Client: My target is an ADF-H domain-containing protein from an unclassified Amoebophrya: MSMSGVVLGDGCKELFTQMQLKHNLRYLTFEIKDKKTIVPVAQADKSKTYADFLGILPAGKPLYCLVDVPFTAKTGAETSKMVFVFWCPDDCGVKEKMLYASSKDVLRKTFTGIQCEVQANDKGDLVEADIIKKLM

My starting binder is this nanobody, numbered sequentially along the chain: QVQLQESGGGLVQPGGSLRLSCAASGSISSLFYMGWYRQDPGKGRELVALIFRLGSTTYAGSVKGRFTISRDNAKNTVYLEMSSLKPEDTAVYYCNAVKLGPVPGPEDFWGQGTQVTVSS

The two are predicted to dock like this:
Amino acid sequence: MSMSGVVLGDGCKELFTQMQLKHNLRYLTFEIKDKKTIVPVAQADKSKTYADFLGILPAGKPLYCLVDVPFTAKTGAETSKMVFVFWCPDDCGVKEKMLYASSKDVLRKTFTGIQCEVQANDKGDLVEADIIKKLM
Amino acid sequence: QVQLQESGGGLVQPGGSLRLSCAASGSISSLFYMGWYRQDPGKGRELVALIFRLGSTTYAGSVKGRFTISRDNAKNTVYLEMSSLKPEDTAVYYCNAVKLGPVPGPEDFWGQGTQVTVSS
Repeated sequence: MSMSGVVLGDGCKELFTQMQLKHNLRYLTFEIKDKKTIVPVAQADKSKTYADFLGILPAGKPLYCLVDVPFTAKTGAETSKMVFVFWCPDDCGVKEKMLYASSKDVLRKTFTGIQCEVQANDKGDLVEADIIKKLM
Repeated sequence: QVQLQESGGGLVQPGGSLRLSCAASGSISSLFYMGWYRQDPGKGRELVALIFRLGSTTYAGSVKGRFTISRDNAKNTVYLEMSSLKPEDTAVYYCNAVKLGPVPGPEDFWGQGTQVTVSS
């Protein structure tokens, strides 16, 4: 349970575990339902791209996201890393922003092994090249 | 989009057993979970059991130890094995599936229901 009283809903941990272990998904997203429960709301396999991920981000609403970002490592190896994105556009209502911000720790405690975390207020905060720089 | 077809309902004596089946078809590649709900006339649907894509399960307290949910992924079919049936288990049983696609917005799908009656 978080400071806000929000809890992680059924199935969230299972989806995360599969994404982390099987590398089966491009992205996985969650929202807070009824101000009480974090639930998954979208999943996509790797036929979808980073650009497709950006395309599903809602205007005026927050979203918790996990996205697999492929890149070429400094060694020249092709690799990928999972990035946690807290999508929180500037035109969200203040109460909703606060609810999501205060509830994020529920996900952090469960979603272990995430190497990169980004809060984004618009899509300019999520330019793929800039994200890749953070992963290298 | 997702079509659900239940079967296996019927009349059974107390202490008896039944197996419900629910076959899913259509746009099923993004199903998140399937499961069973039941409903008495004039009441809302009550959760019975869920099975998630990865095989984890959830049961209502009233059926734990008596009912088992399972899935055959090759057939896209979910089963509810019901044993030690009681008159209180009498209800219409509905198959439920939740689809989780690439755009935010989970969708619920429901079968037509199958009657289970437990009586002497």

How does it sit?

Consultant: All structures and outcomes here are computed predictions, untested by experiment. In CDR3, Leu100, Pro104 and Pro106 lie against the target's strand around Val41, while Gly101 and Gly105 make backbone hydrogen bonds to that strand. CDR1's Phe32 and CDR2's Phe52, Leu54 and Ser56 cover the target's Asp10 and Gly11 and the adjoining helix.

Client: What does changing Pro106 to Phe do to binding strength?

Consultant: Predicted strength drops sharply. Pro106 rests on the target's Val41, and with Phe the binder has no reliable pose. Proline's compact, rigid ring may help shape CDR3.

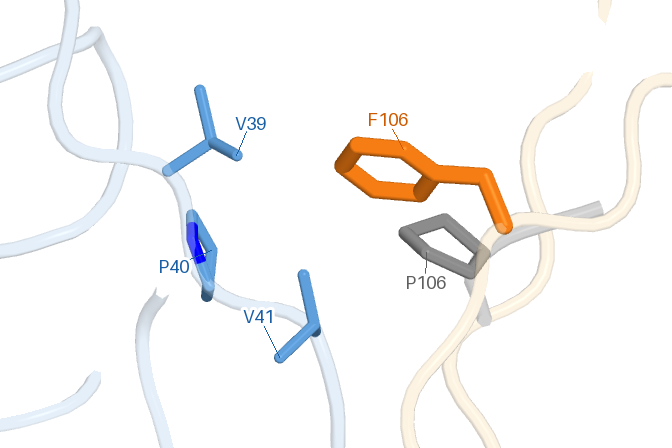
Pro106 to Phe near the target's Val39, Pro40 and Val41, with the old side chain gray, the new one orange and target residues blue. Only one of the repeated predictions is pictured each time, with dashes for its possible hydrogen bonds; the text goes by what most predictions agree on, which may be fewer bonds.

Client: Does Pro104 to Ala strengthen the hold?

Consultant: No, the modelled hold is far weaker. Pro104 nestles against the target's Val41, Ala42 and Ile56. Ala is probably too small to cover that hydrophobic patch, and no convincing pose emerges.

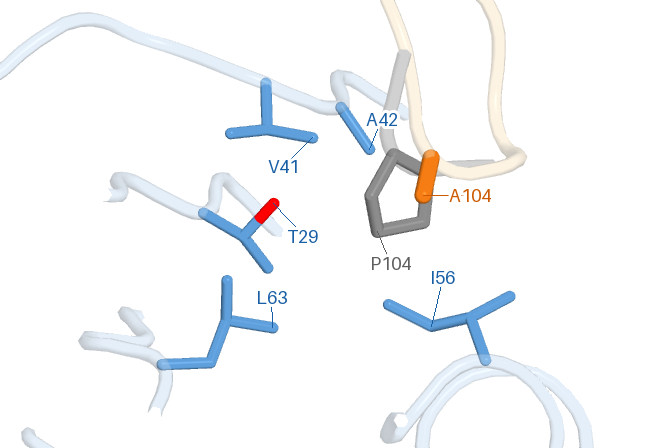
Pro104 to Ala beside the target's Val41, Ala42, Ile56 and Leu63.

Client: How would Gly101 to Trp change the interaction?

Consultant: It is expected to weaken it greatly. Gly101 pairs its backbone with the target's Gln43, whereas the variant finds no settled pose. A bulky indole may not fit there.

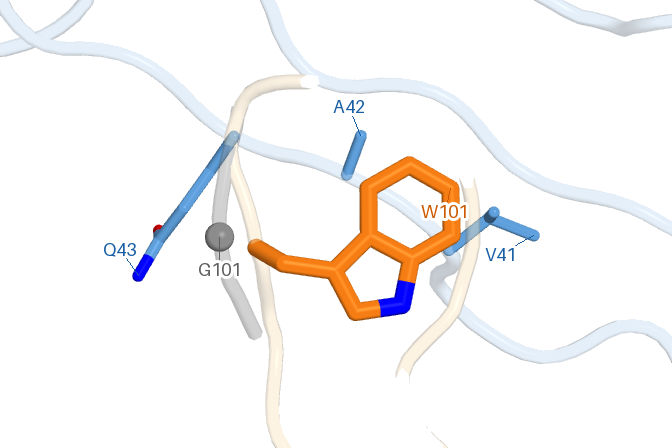
Gly101 to Trp by the target's Val41, Ala42 and Gln43.

Client: Is Gly105 to Arg likely to make the binder stickier?

Consultant: Yes, it is predicted to be stickier, and this variant becomes the parent. Arg105 keeps glycine's backbone hydrogen bond to the target's Val41 and adds nothing, so the contacts don't explain the gain.

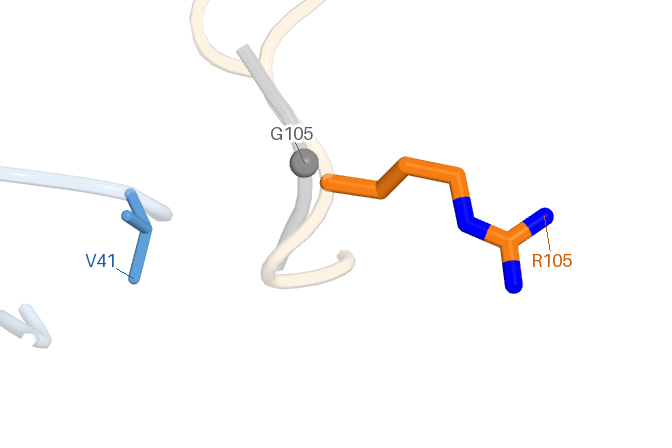
Gly105 to Arg next to the target's Val41.

Client: Is Phe32 to Trp with Val103 to Trp an upgrade?

Consultant: No, a large predicted downgrade. Phe32 sits on the target's Gly11, Leu15 and Pro40, while Val103 only grazes its Val41, Ala42 and Ile56. The variant has no dependable pose. Crowding is plausible, but either tryptophan could be responsible.

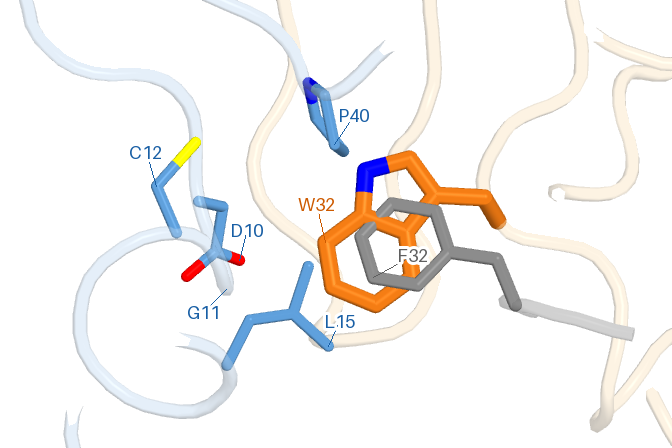
Phe32 to Trp near the target's Gly11, Leu15 and Pro40.

Client: What is the impact of Leu54 to Glu?

Consultant: Computed binding strength falls steeply. Leu54 lies on the target's helix at Glu14 and Gln18. The binder shifts, Glu54 forms a salt bridge with the target's Lys97 instead, and Pro102 leaves the target's Lys48. Repulsion from Glu14 may disfavor the original placement.

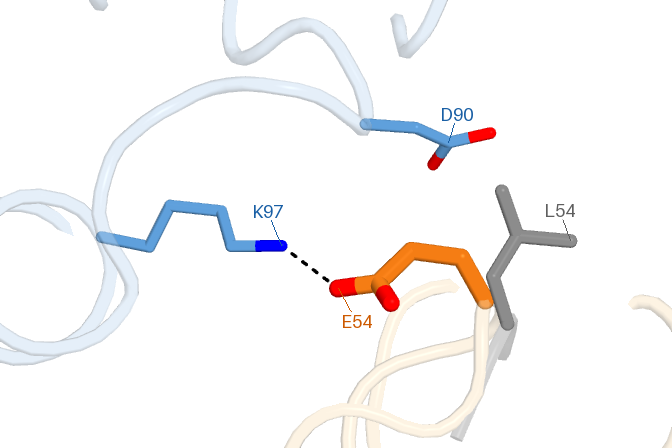
Leu54 to Glu near the target's Asp90 and Lys97, with the old binder laid onto the new pose.

Client: Do Phe52 to Tyr and Val103 to Gly together tighten the grip?

Consultant: No, the predicted grip is weaker. Tyr52 keeps the contacts with the target's Asp10 and Gly11, and position 103 stays peripheral. Pro102 gains the target's Ala44, but Pro104 loses its Val41 and Ala42, and Arg105 loses its backbone bond. Glycine may loosen CDR3, though the two changes can't be separated.

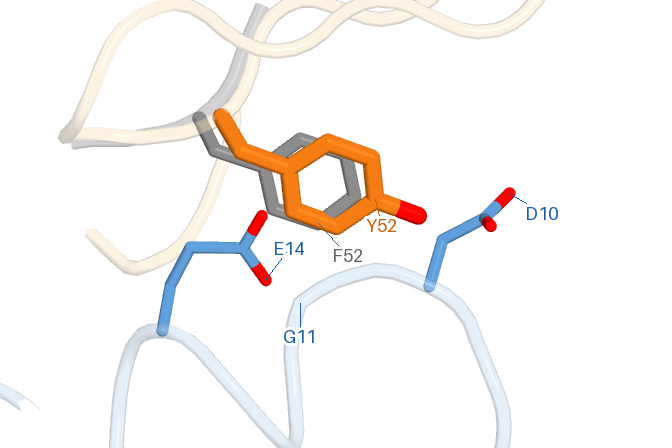
Phe52 to Tyr beside the target's Asp10, Gly11 and Glu14.

Client: How would Pro102 to Phe affect the interaction?

Consultant: It would weaken it, by prediction. Pro102 touches the target's Lys48 and hydrogen-bonds through its backbone to the target's Tyr27. Phe102 ends up in a different pose, against the target's Cys116, Lys134 and Leu135, suggesting the larger ring suits the original site poorly.

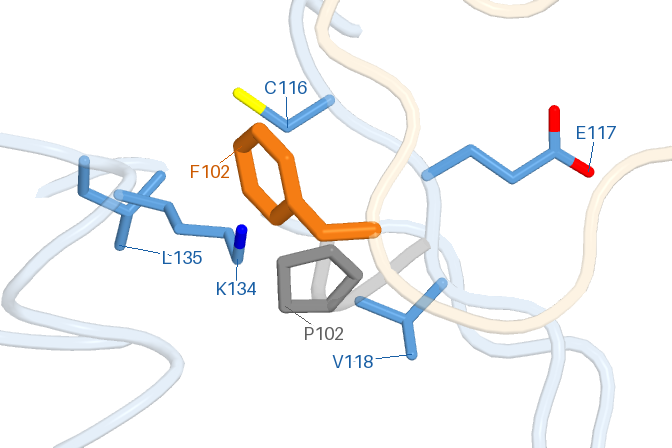
Pro102 to Phe near the target's Cys116, Lys134 and Leu135, with the old binder laid onto the new pose.

Client: Is the binder stickier with Phe32 to Thr and Met34 to Val?

Consultant: Yes, stickier in the prediction, so this is the new parent. Thr32 keeps only the target's Leu15, and position 34 has no steady contact either way. The binder's Tyr33, Tyr37 and Leu47 now reach the target's Pro40, Lys33 and Thr37, respectively. Phe52 and Thr58 lose the target's Asp10, and Arg105 loses its backbone bond. A smaller residue 32 may let the binder settle differently, but the credit belongs to the pair.

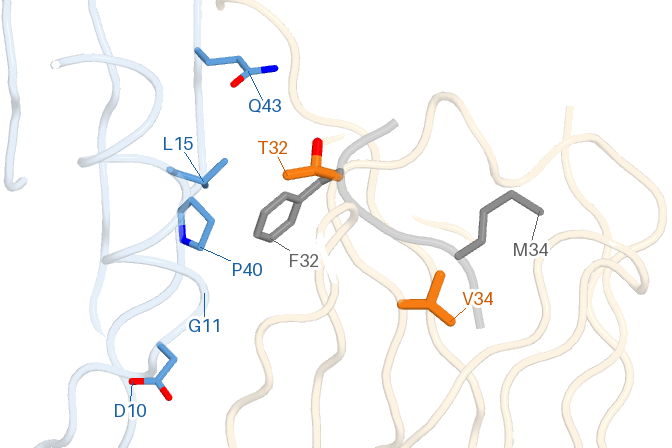
Phe32 to Thr and Met34 to Val, with the target's Gly11, Leu15 and Pro40.

Client: Would Gly101 to Arg with Pro104 to Tyr be an upgrade?

Consultant: No, more of a predicted sidegrade, so the parent stays. Arg101 keeps the backbone bond to the target's Gln43, so glycine isn't essential. Tyr104 retains the target's Val41 and Leu63, trades its Ala42 and Ile56 for Pro58 and Lys61, and hydrogen-bonds to its Glu31. Pro102 gains the target's Ala44, but Pro106 loses Val41, and the binder's Arg53 nears the target's like-charged Lys22. Gains and losses may cancel.

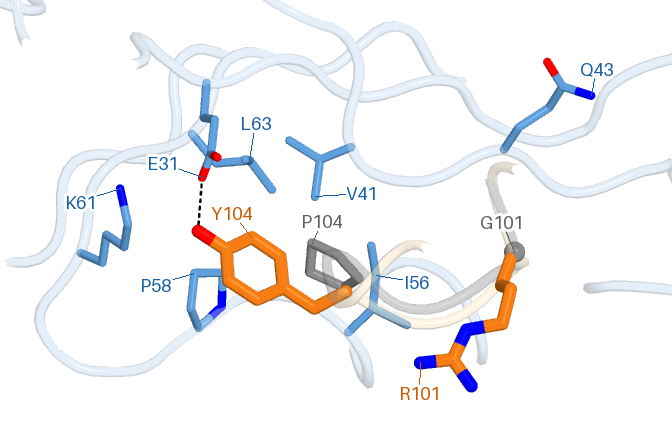
Pro104 to Tyr and Gly101 to Arg among the target's Glu31, Val41, Gln43, Pro58 and Leu63.

Client: What does Pro102 to Glu do to binding strength?

Consultant: Modelled strength decreases greatly. Glu102 keeps the bond to the target's Tyr27 and replaces packing on its Lys48 with a salt bridge. The pose shifts: CDR2 gains contacts with the target's Asp10 and Glu14, while Tyr33, Tyr37 and Leu47 lose theirs. An exposed salt bridge may be a poor substitute for close packing.

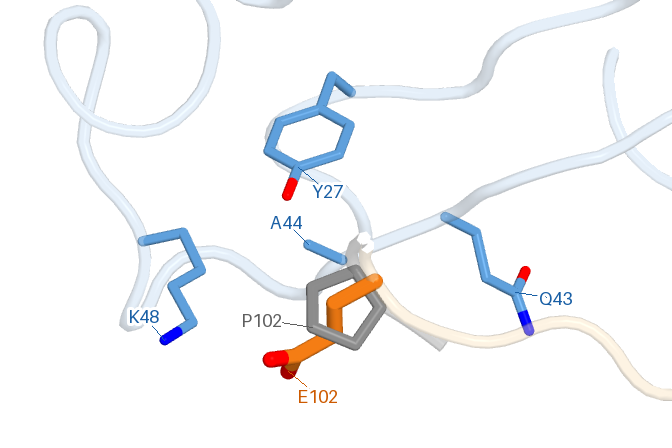
Pro102 to Glu by the target's Tyr27, Ala44 and Lys48.

Client: Does Leu50 to Ala strengthen the hold?

Consultant: No, predicted binding stays roughly level, and the parent stands. Leu50 only brushes the target's Val39, and Ala50 has no steady contact. The pose shifts, with Thr32 gaining the target's Pro40 and Tyr33 moving to its Lys33, while Tyr37 and Leu47 lose their contacts. Leu50 seems to contribute little directly.

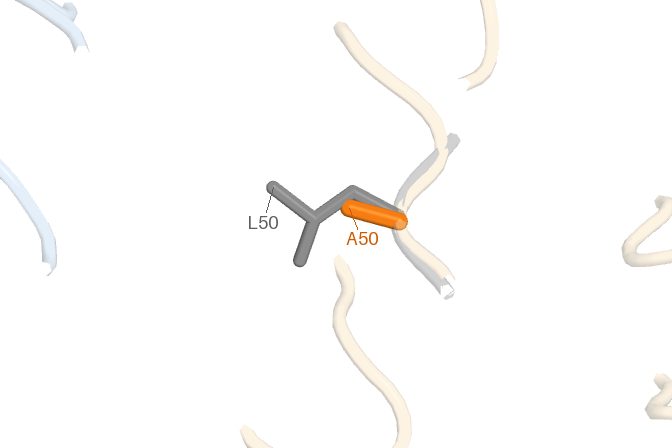
Leu50 to Ala, with the old binder laid onto the new pose and no target residue close enough to draw.

Client: How would Pro102 to Thr change the interaction?

Consultant: It is predicted to weaken it greatly. Thr102 keeps the bond to the target's Tyr27 but loses its Lys48. Thr32 and Pro104 gain the target's Pro40 and Pro58, while Tyr33, Tyr37 and Leu47 lose their contacts. Those three also let go in the Ala50 variant at no evident cost, so Lys48 is the likelier explanation.

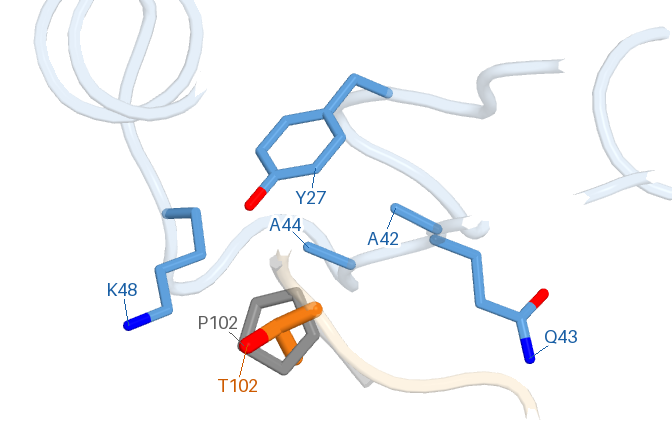
Pro102 to Thr near the target's Tyr27, Ala44 and Lys48.

Client: Is Arg53 to Gln likely to make it stickier?

Consultant: Yes, far stickier by prediction, and it becomes the parent. Arg53 skims the target's Glu14, and Gln53 only skims its Gln43. Elsewhere, Tyr33, Tyr37 and Leu47 give up their old partners. Tyr33 now lies on the target's Gly11 and hydrogen-bonds to its Asp10 backbone, and Tyr37 also bonds to Asp10. The gain looks indirect, perhaps because removing a long, charged side chain permits this seating.

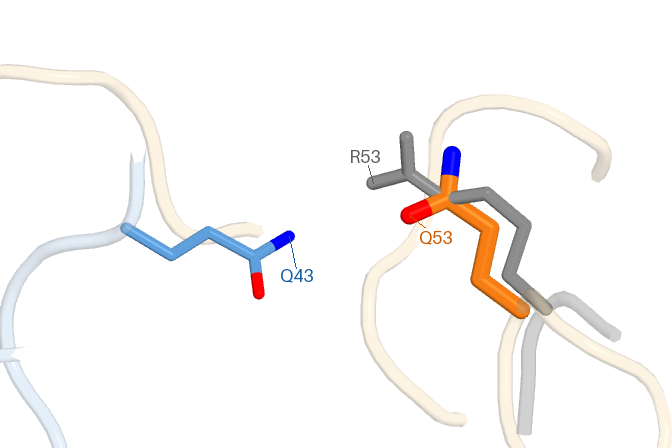
Arg53 to Gln near the target's Gln43, with the old binder laid onto the new pose.

Client: Is Tyr33 to Asp an upgrade?

Consultant: No, a severe computed downgrade. Tyr33's hold on the target's Asp10 and Gly11 gives way to no credible pose. Asp removes the aromatic ring and would put negative charge near Asp10, and both probably hurt.

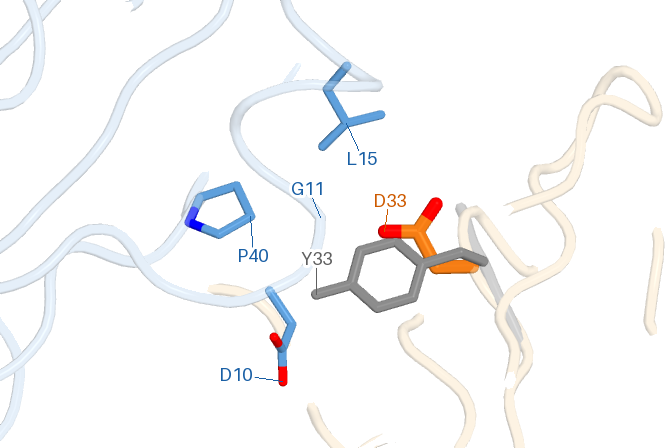
Tyr33 to Asp near the target's Asp10, Gly11, Leu15 and Pro40, with the variant laid onto the earlier design's pose.

Client: What impact does Leu100 to Val have?

Consultant: Predicted binding strength decreases. Val100 still touches the target's Pro40 through Gln43 and adds a backbone bond to Gln43, but Pro102 loses the target's Lys48. The shorter, branched side chain may seat CDR3 less well.

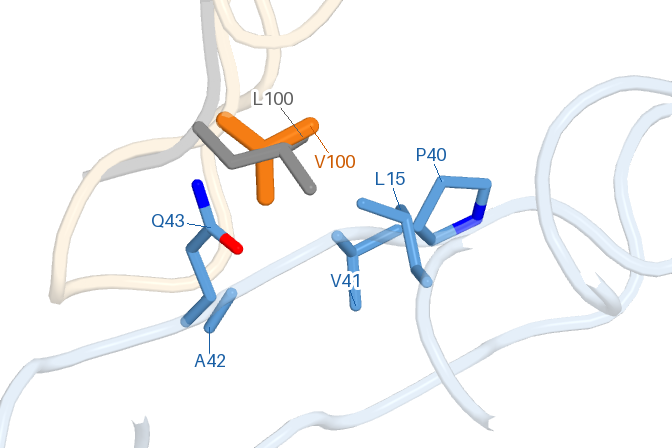
Leu100 to Val against the target's Pro40, Val41, Ala42 and Gln43.

Client: Does Pro102 to Thr strengthen the hold of the Gln53 parent?

Consultant: No, modelled binding stays about where it is, so the parent is kept. Here Thr102 retains the target's Tyr27 and Lys48 and adds its Ala44, while Thr32 bonds to the target's Gln43 and Pro104 reaches its Leu63. The change so costly on the previous parent is tolerated, possibly because the Lys48 packing survives.

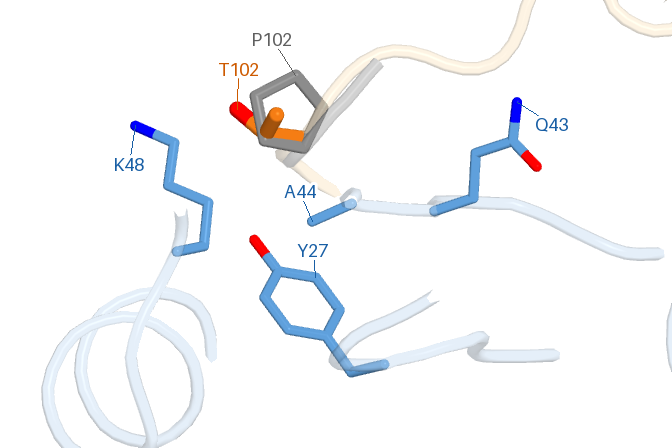
Pro102 to Thr beside the target's Tyr27, Gln43, Ala44 and Lys48.

Client: Which design comes out best overall?

Consultant: The one carrying Phe32 to Thr, Met34 to Val, Arg53 to Gln and Gly105 to Arg. It is predicted to bind far better than the start, with a confidently modelled interface: QVQLQESGGGLVQPGGSLRLSCAASGSISSLTYVGWYRQDPGKGRELVALIFQLGSTTYAGSVKGRFTISRDNAKNTVYLEMSSLKPEDTAVYYCNAVKLGPVPRPEDFWGQGTQVTVSS

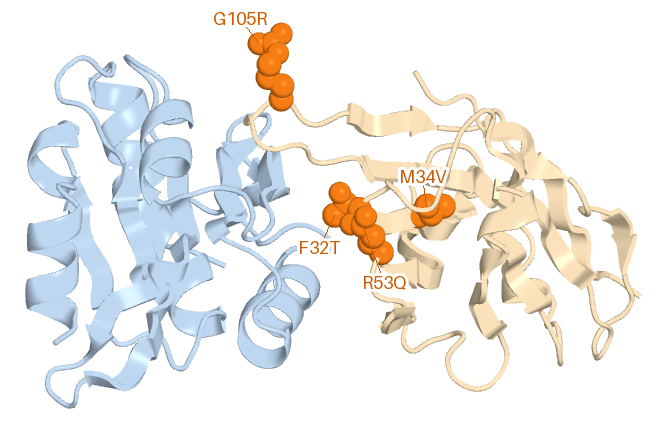
The whole final complex, with the target pale blue, the binder pale orange and side chains that differ from the start as orange spheres.

Client: So what does this target want from a binder?

Consultant: The predictions favor a CDR3 that lies along the target's strand from Pro40 to Gln43. That means Leu at 100, a backbone bond from 101, compact packing from 102 on the target's Lys48, and prolines at 104 and 106 against its Val41. Pro is the safer choice at 102, since tolerance of Thr depends on the parent.

They also favor tyrosines at binder positions 33 and 37 to hydrogen-bond with the target's Asp10, and Phe52 and Leu54 as nonpolar cover for its helix, with Ser56 bonding to its Glu14. Gln53, Arg105 and the Thr32 and Val34 pair are preferred despite making few direct contacts.

They argue against acidic residues at binder positions 33, 54 and 102, Trp at 101 or at 32 and 103 together, Phe at 102 or 106, and shrinking 100 or 104. An added salt bridge or hydrogen bond is no assurance of a predicted gain when packing is lost elsewhere.